Shaping a minibinder against RNA 2',3'-cyclic phosphodiesterase

A lysine with an arginine as its next neighbor marks this site on the RNA 2',3'-cyclic phosphodiesterase of Terrilactibacillus. A 70-residue minibinder meets the site with its strands and loops. All structures and binding outcomes here are computed predictions, and none comes from an experiment.

Target sequence: MDSHYFIGIKVPEDVRKELSRRSESLKQHIDYKQWTHSEDFHITLAFLGASDEKTIHTLIDIINKEKIAINPFMIKLEGIGGFGHPEHPRVLYGDIEKNEPLSALKRKIDNSVRSCGFKVESRPYHPHITLTKRWVGPKSGSLNEILQWTEPKPVSWSCNEFMLFRIELNKAPKYNPIEIWPLG

Starting binder: MIKDVFIDEEDGIALVELEDGREYYLANEGDPSDIESYTTIIPAKDNAGLTEEEEAELAEQALEYLRENR

A model of the two together, with the target as the first chain:
Amino acid sequence: MDSHYFIGIKVPEDVRKELSRRSESLKQHIDYKQWTHSEDFHITLAFLGASDEKTIHTLIDIINKEKIAINPFMIKLEGIGGFGHPEHPRVLYGDIEKNEPLSALKRKIDNSVRSCGFKVESRPYHPHITLTKRWVGPKSGSLNEILQWTEPKPVSWSCNEFMLFRIELNKAPKYNPIEIWPLG
Amino acid sequence: MIKDVFIDEEDGIALVELEDGREYYLANEGDPSDIESYTTIIPAKDNAGLTEEEEAELAEQALEYLRENR
Repeated sequence: MDSHYFIGIKVPEDVRKELSRRSESLKQHIDYKQWTHSEDFHITLAFLGASDEKTIHTLIDIINKEKIAINPFMIKLEGIGGFGHPEHPRVLYGDIEKNEPLSALKRKIDNSVRSCGFKVESRPYHPHITLTKRWVGPKSGSLNEILQWTEPKPVSWSCNEFMLFRIELNKAPKYNPIEIWPLG
Repeated sequence: MIKDVFIDEEDGIALVELEDGREYYLANEGDPSDIESYTTIIPAKDNAGLTEEEEAELAEQALEYLRENR
């Protein structure tokens, strides 16, 4: 069986601390099956799915040769959003403020992965950091109330690199960076 | 009997939960957004493995679930 991969951005310790605080606050009022390990918080740039090692090595070589010309840029973590049902979303996430450097990086990576034969997501890019997945219930309040009680604090940081992750299912943390590219 | 199937596009898996609490992964074999591409069953965490026949049956049942619950 081929391994699964994605390209993404890890977050620094102070961002991990705020995301962990949000998760612990949410757990007091709402129940989900899977909560992101503190060392697994990330922003996804491209899903690659299953791939053999030869194709992955080719992708790495292409990215190395293209030398993506984007300087370090600031990312801002905002509040908490949800995908799916308004009162019991499938996913709760930390919302990322839209910024053009992040969108530009996403586009350049999409070009690289497309050139290796990977399918590229056609939906509009919505950068986010997953906190939890798979609603179980119950809630001890409406979703809006619970999100307000969490009092999410915006945090900004400098993005200086992006990485290729191999997914190691059944481990925690499960996202193993196997290649790292500095920006600039 | 399948209780639920959750597609996790980030991990490239569909998480299959049985009524008895057992969980299995359906691994994606291509485009993570294509429900038809989730074809390979592996056990999640401490669940026991399946025979090849059991894997095929579970994968088909999970796919039927996904088609019915789009």

Each mutant is made from the best design so far, called the template, and compared with it. Replacements are always in the binder.

What follows from changing Glu10 to Ile? This loop glutamate rests against target Phe47 and hydrogen-bonds to His128 and Thr130.

Result: The mutant is predicted to bind worse, and the model cannot place it reliably. An isoleucine side chain forms no hydrogen bonds, so it probably suits this polar spot poorly.

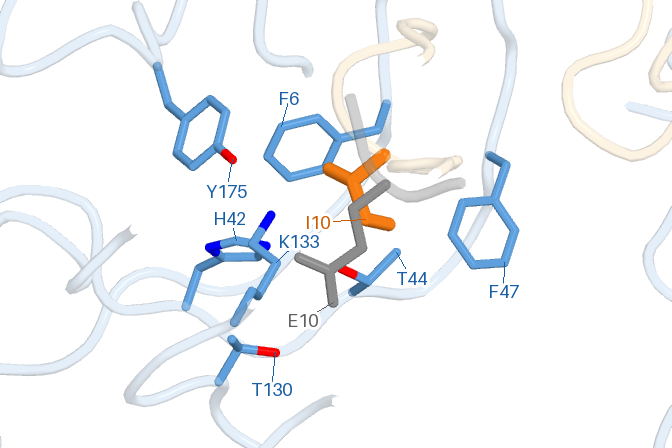
Glu10 to Ile, with the old side chain gray, the new one orange, and target residues including His42, Phe47 and Thr130 blue. Here and below, any dashes link polar atoms that lie close in one sampled model; the discussion ignores those that don't recur across predictions.

How does Thr40 to His fare, in the fourth strand where threonine lies against target Met1?

Result: The replacement is predicted to boost binding and joins the template. Histidine still touches Met1, and binder Asp11 gains contact with target Leu169. The ring may offer a broader packing surface.

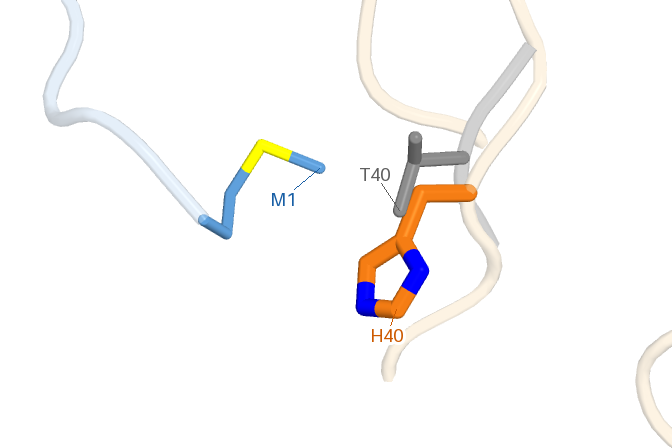
Thr40 to His beside target Met1.

What happens with Asp8 to His, Glu17 to Gln and Ala44 to Tyr together? Asp8, in the first strand, forms a salt bridge with target Lys133, while Glu17, in the second, pairs with target Lys33 and Arg134. Loop residue Ala44 grazes target Asn170.

Result: This is expected to be a much weaker binder, and it has no dependable modelled position. Removing two acids that face basic residues is a likely cause, though the three effects cannot be separated.

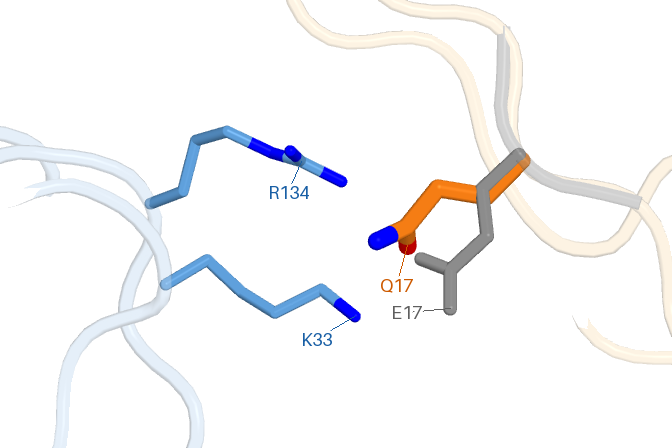
Glu17 to Gln near target Lys33 and Arg134, with the mutant overlaid on the template's pose.

What does Asp11 to Trp do? This loop aspartate forms salt bridges with target Lys133 and Lys174, touches Leu169 and Tyr175, and hydrogen-bonds to Tyr175 and, through its backbone, His4.

Result: Predicted binding is far worse, and no trustworthy complex emerges. Tryptophan cannot pair with the lysines, and its bulk may also be hard to accommodate.

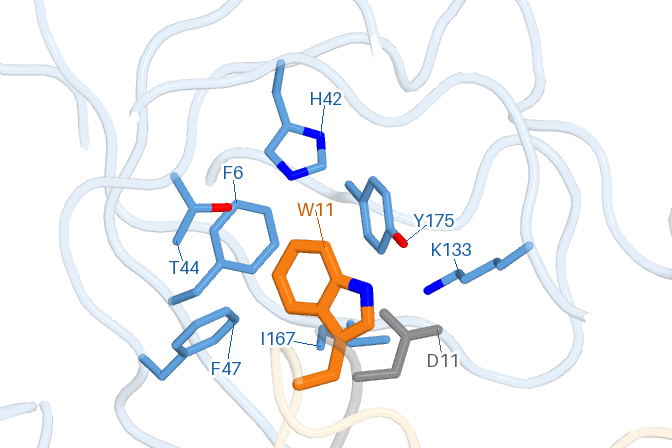
Asp11 to Trp among target His42, Phe47, Lys133, Ile167 and Tyr175.

Does anything change with Pro32 to Ile, in a loop where proline leans on target Phe47?

Result: The two designs are about level by the score, and the template keeps proline. Isoleucine meets the same ring, suggesting that either nonpolar side chain can serve.

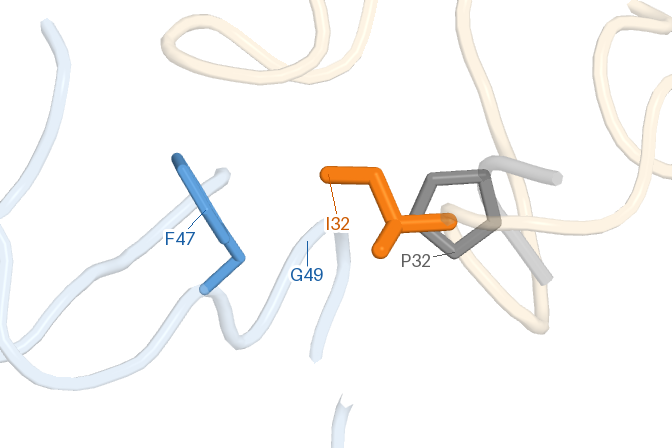
Pro32 to Ile beside target Phe47 and Gly49.

What comes of Glu17 to Lys, at the second-strand acid that bridges target Lys33 and Arg134?

Result: The replacement is predicted to diminish binding greatly, leaving the binder's placement uncertain. A positive charge between two others probably turns attraction into repulsion. The earlier mutant carrying Gln17 is also consistent with a need for an acid here.

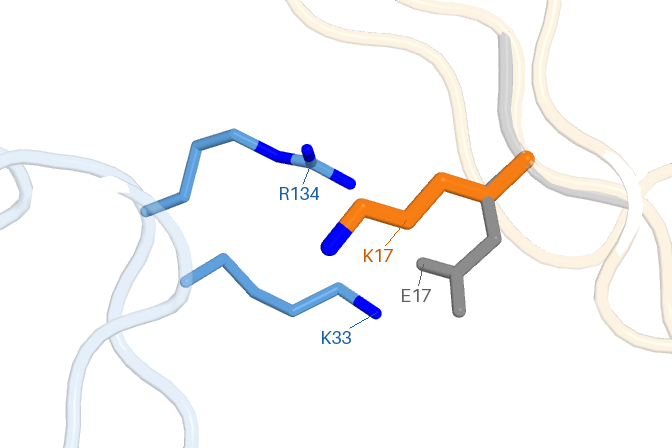
Glu17 to Lys near target Lys33 and Arg134, with the mutant superimposed on the template's pose.

How does the design respond to Glu29 to Gln, at a loop position with no lasting target contact?

Result: The mutant is predicted to bind better and becomes the template. Glutamine brushes target Met1, Asp2, His4 and Ala50, while binder Tyr25 and the backbone of Pro43 gain hydrogen bonds to target Asn170. A neutral but polar amide may approach Asp2 more comfortably than an acid does.

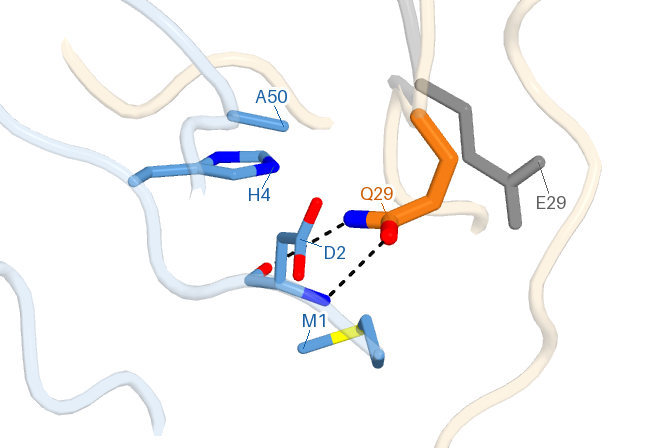
Glu29 to Gln near target Met1, Asp2, His4 and Ala50.

What is the effect of combining Phe6 to Trp, Asp11 to Thr and Ser33 to Gln? First-strand Phe6 lies against target Arg90, Lys133 and Arg134. Asp11 engages target His4, Lys133, Lys174 and Tyr175, and loop residue Ser33 has no steady partner.

Result: The combination is far inferior by the score. Trp6 loses Arg90, Thr11 touches Ile167 and Tyr175 but forms neither salt bridge, and Gln33 skims target Glu121 and Arg123. Binder Ile7 also loses its bond to Arg90, and Leu15 and Glu23 part from Arg134. The missing charge at position 11 is a plausible contributor, but no replacement is tested alone.

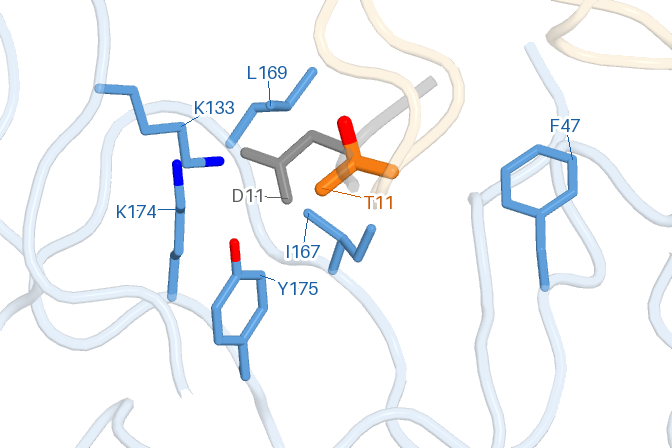
Asp11 to Thr among target Lys133, Ile167, Lys174 and Tyr175.

Where does Leu15 to Lys lead, given that this second-strand leucine rests on target Arg134?

Result: A much weaker binder is expected. Lysine touches and hydrogen-bonds to target Gln34, but sits near the like charge of Lys174. Binder Phe6 and Ile7 lose hold of target Arg90. The new hydrogen bond apparently cannot offset the repulsion and lost packing.

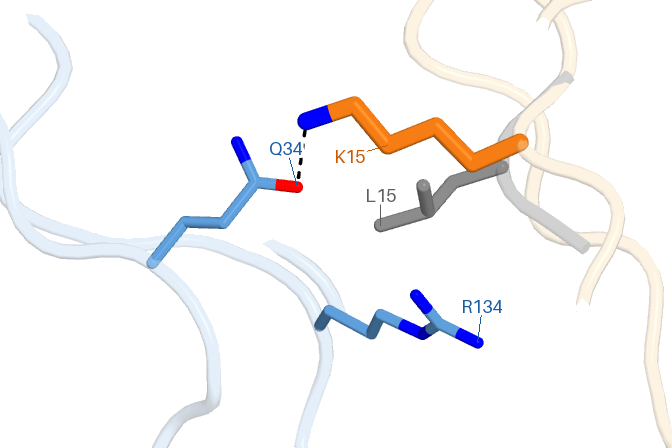
Leu15 to Lys beside target Gln34 and Arg134.

How do Leu15 to Val, Ser33 to Lys and Ile41 to Val perform together? Leu15 touches target Arg134, while neither Ser33 in its loop nor Ile41 in the fourth strand keeps a target contact.

Result: The mutant is superior by the score, and all three replacements enter the template. Val15 retains the Arg134 contact, and Val41 stays unengaged. Binder Lys33 forms a salt bridge with target Glu121, although it also approaches positive Arg123, and binder Tyr25 loses its bond to target Asn170. The new charge pair may help, but the credit belongs to the set.

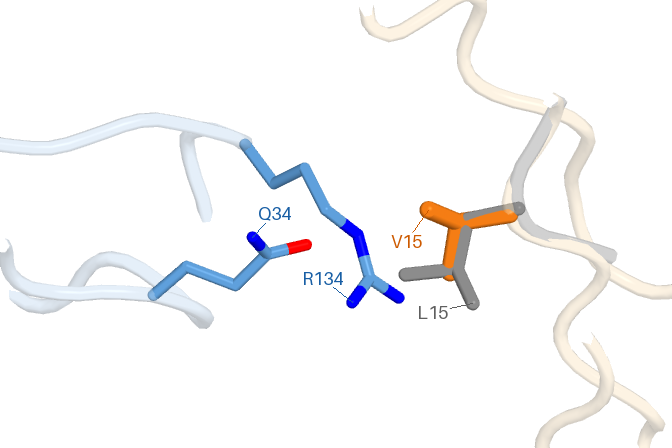
Leu15 to Val beside target Gln34 and Arg134.

What happens with Ala27 to Ile, in the third strand where alanine lightly touches target Met1 and His4?

Result: The mutant is predicted to bind far worse. Isoleucine presses against target Met1 and Leu169, but hydrogen bonds vanish from binder Glu10, Asp11 and Gln29 to target Thr130, His4 and Asp2, respectively. The larger, branched side chain may wedge the surfaces out of alignment.

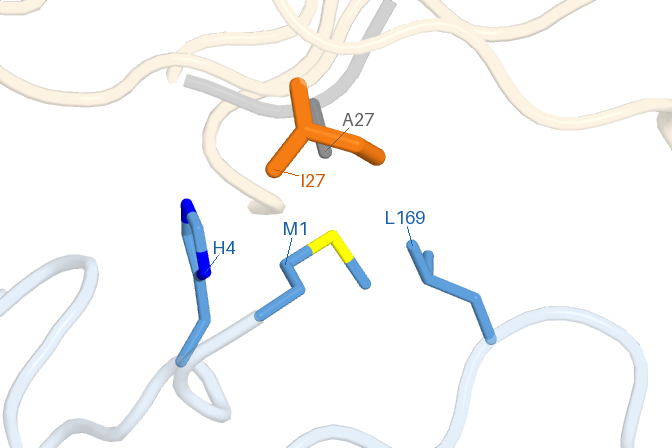
Ala27 to Ile among target Met1, His4 and Leu169.

Does Ile7 to Leu matter, when this first-strand residue hydrogen-bonds to target Arg90 through its backbone?

Result: The replacement is predicted to diminish binding. Leu7 holds no steady contact. Binder Glu10 trades target Thr130 and Lys133 for hydrogen bonds to His42 and Thr44, and Asp11 loses its bond to target His4. Isoleucine branches close to the backbone and favors strands, so it may hold this segment in a shape that leucine does not.

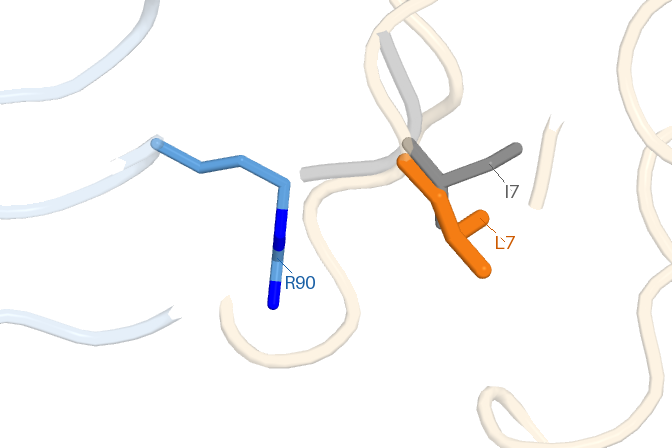
Ile7 to Leu beside target Arg90.

What does Gln29 to Met bring? In the current template, this loop glutamine hydrogen-bonds to the backbone of target Asp2.

Result: This mutant is inferior by the score. Methionine settles against target Ala50 and gives up the hydrogen bond. Binder Asp11 loses its links to target His4 and Lys133, and Pro32 leaves target Phe47. The value of glutamine thus seems to involve its polar amide as well as its neutrality.

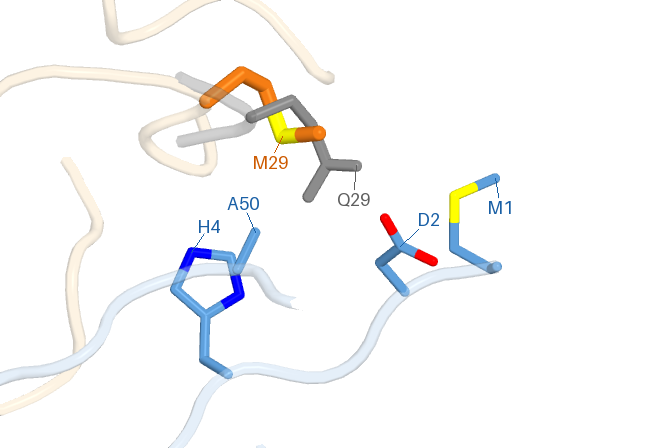
Gln29 to Met near target Met1, Asp2, His4 and Ala50.

How does Asp11 to Asn turn out? The loop aspartate pairs with target Lys133 and Lys174 and hydrogen-bonds to Tyr175 and His4.

Result: Binding is predicted to diminish sharply. Asparagine keeps the Tyr175 hydrogen bond and touches Leu169, but both salt bridges and the backbone bond to His4 are gone. Because the side chain hardly changes size, charge is the likely requirement, which also fits the tryptophan and threonine mutants.

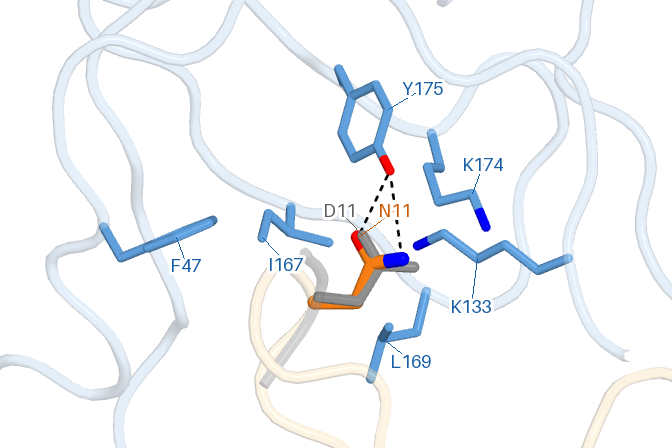
Asp11 to Asn among target Lys133, Leu169, Lys174 and Tyr175.

What follows from Glu9 to Pro, at a loop residue that forms a salt bridge with target Arg123?

Result: The mutant is expected to be a far weaker binder. Proline exchanges the salt bridge for contact with target Val91. Binder Asp4 gains a salt bridge to target Arg90, but Ile7 loses its bond there, and Asp11 loses those to target His4 and Lys133. Besides removing a charge, the rigid ring probably reshapes the loop.

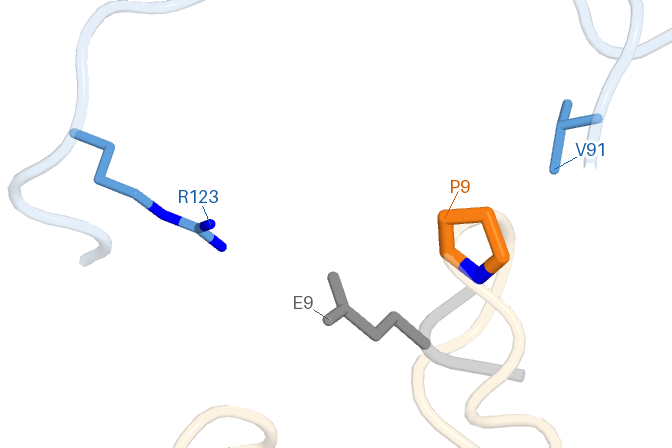
Glu9 to Pro near target Val91 and Arg123.

What comes of Ala27 to Ile alongside Lys45 to Gly and Glu64 to Lys? Ala27 just reaches target Met1 and His4, the loop backbone at Lys45 hydrogen-bonds to target Asn170, and Glu64, in the helix, has no regular target contact.

Result: By the score, this mutant is far inferior. Ile27 lies against Met1 and His4, Gly45 preserves the backbone bond, and Lys64 finds no partner. These contacts do not explain the drop, but Ile27 fares similarly alone and is the likeliest cause.

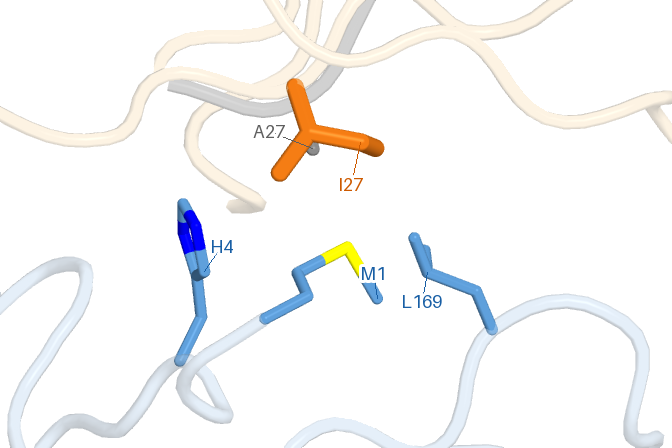
Ala27 to Ile in the combined mutant, with target Met1, His4 and Leu169.

The best design overall carries Leu15 to Val, Glu29 to Gln, Ser33 to Lys, Thr40 to His and Ile41 to Val. It is predicted to bind far better than the starting binder, and its interface is modelled with confidence.

Final binder: MIKDVFIDEEDGIAVVELEDGREYYLANQGDPKDIESYTHVIPAKDNAGLTEEEEAELAEQALEYLRENR

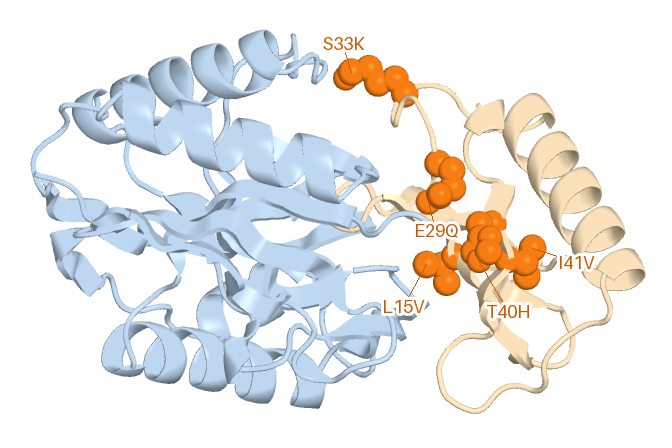
The whole final complex, with the target pale blue, the binder pale orange and the side chains that differ from the start as orange spheres.

The predictions favor a binder that presents acids to this target's basic residues. The clearest cases are Asp11, facing target Lys133 and Lys174, Glu17, facing target Lys33 and Arg134, and Glu9, facing target Arg123. Glu10 adds bonds to target Thr130 and Lys133. Binder Asp8 and Glu23 also form salt bridges, though neither is tested alone.

Around these acids, the favored binder has isoleucine at position 7, a nonpolar residue at 15, small alanine at 27, a neutral amide at 29 and histidine at 40. Position 32 accepts proline or isoleucine, and lysine at 33 is supported only as part of a set. The predictions argue against removing the interface acids, placing positive charge at 15 or 17, putting proline at 9 or adding bulk at 27. Extra nonpolar contact appears to be a poor trade when it costs the salt bridges and hydrogen bonds of the acidic loop.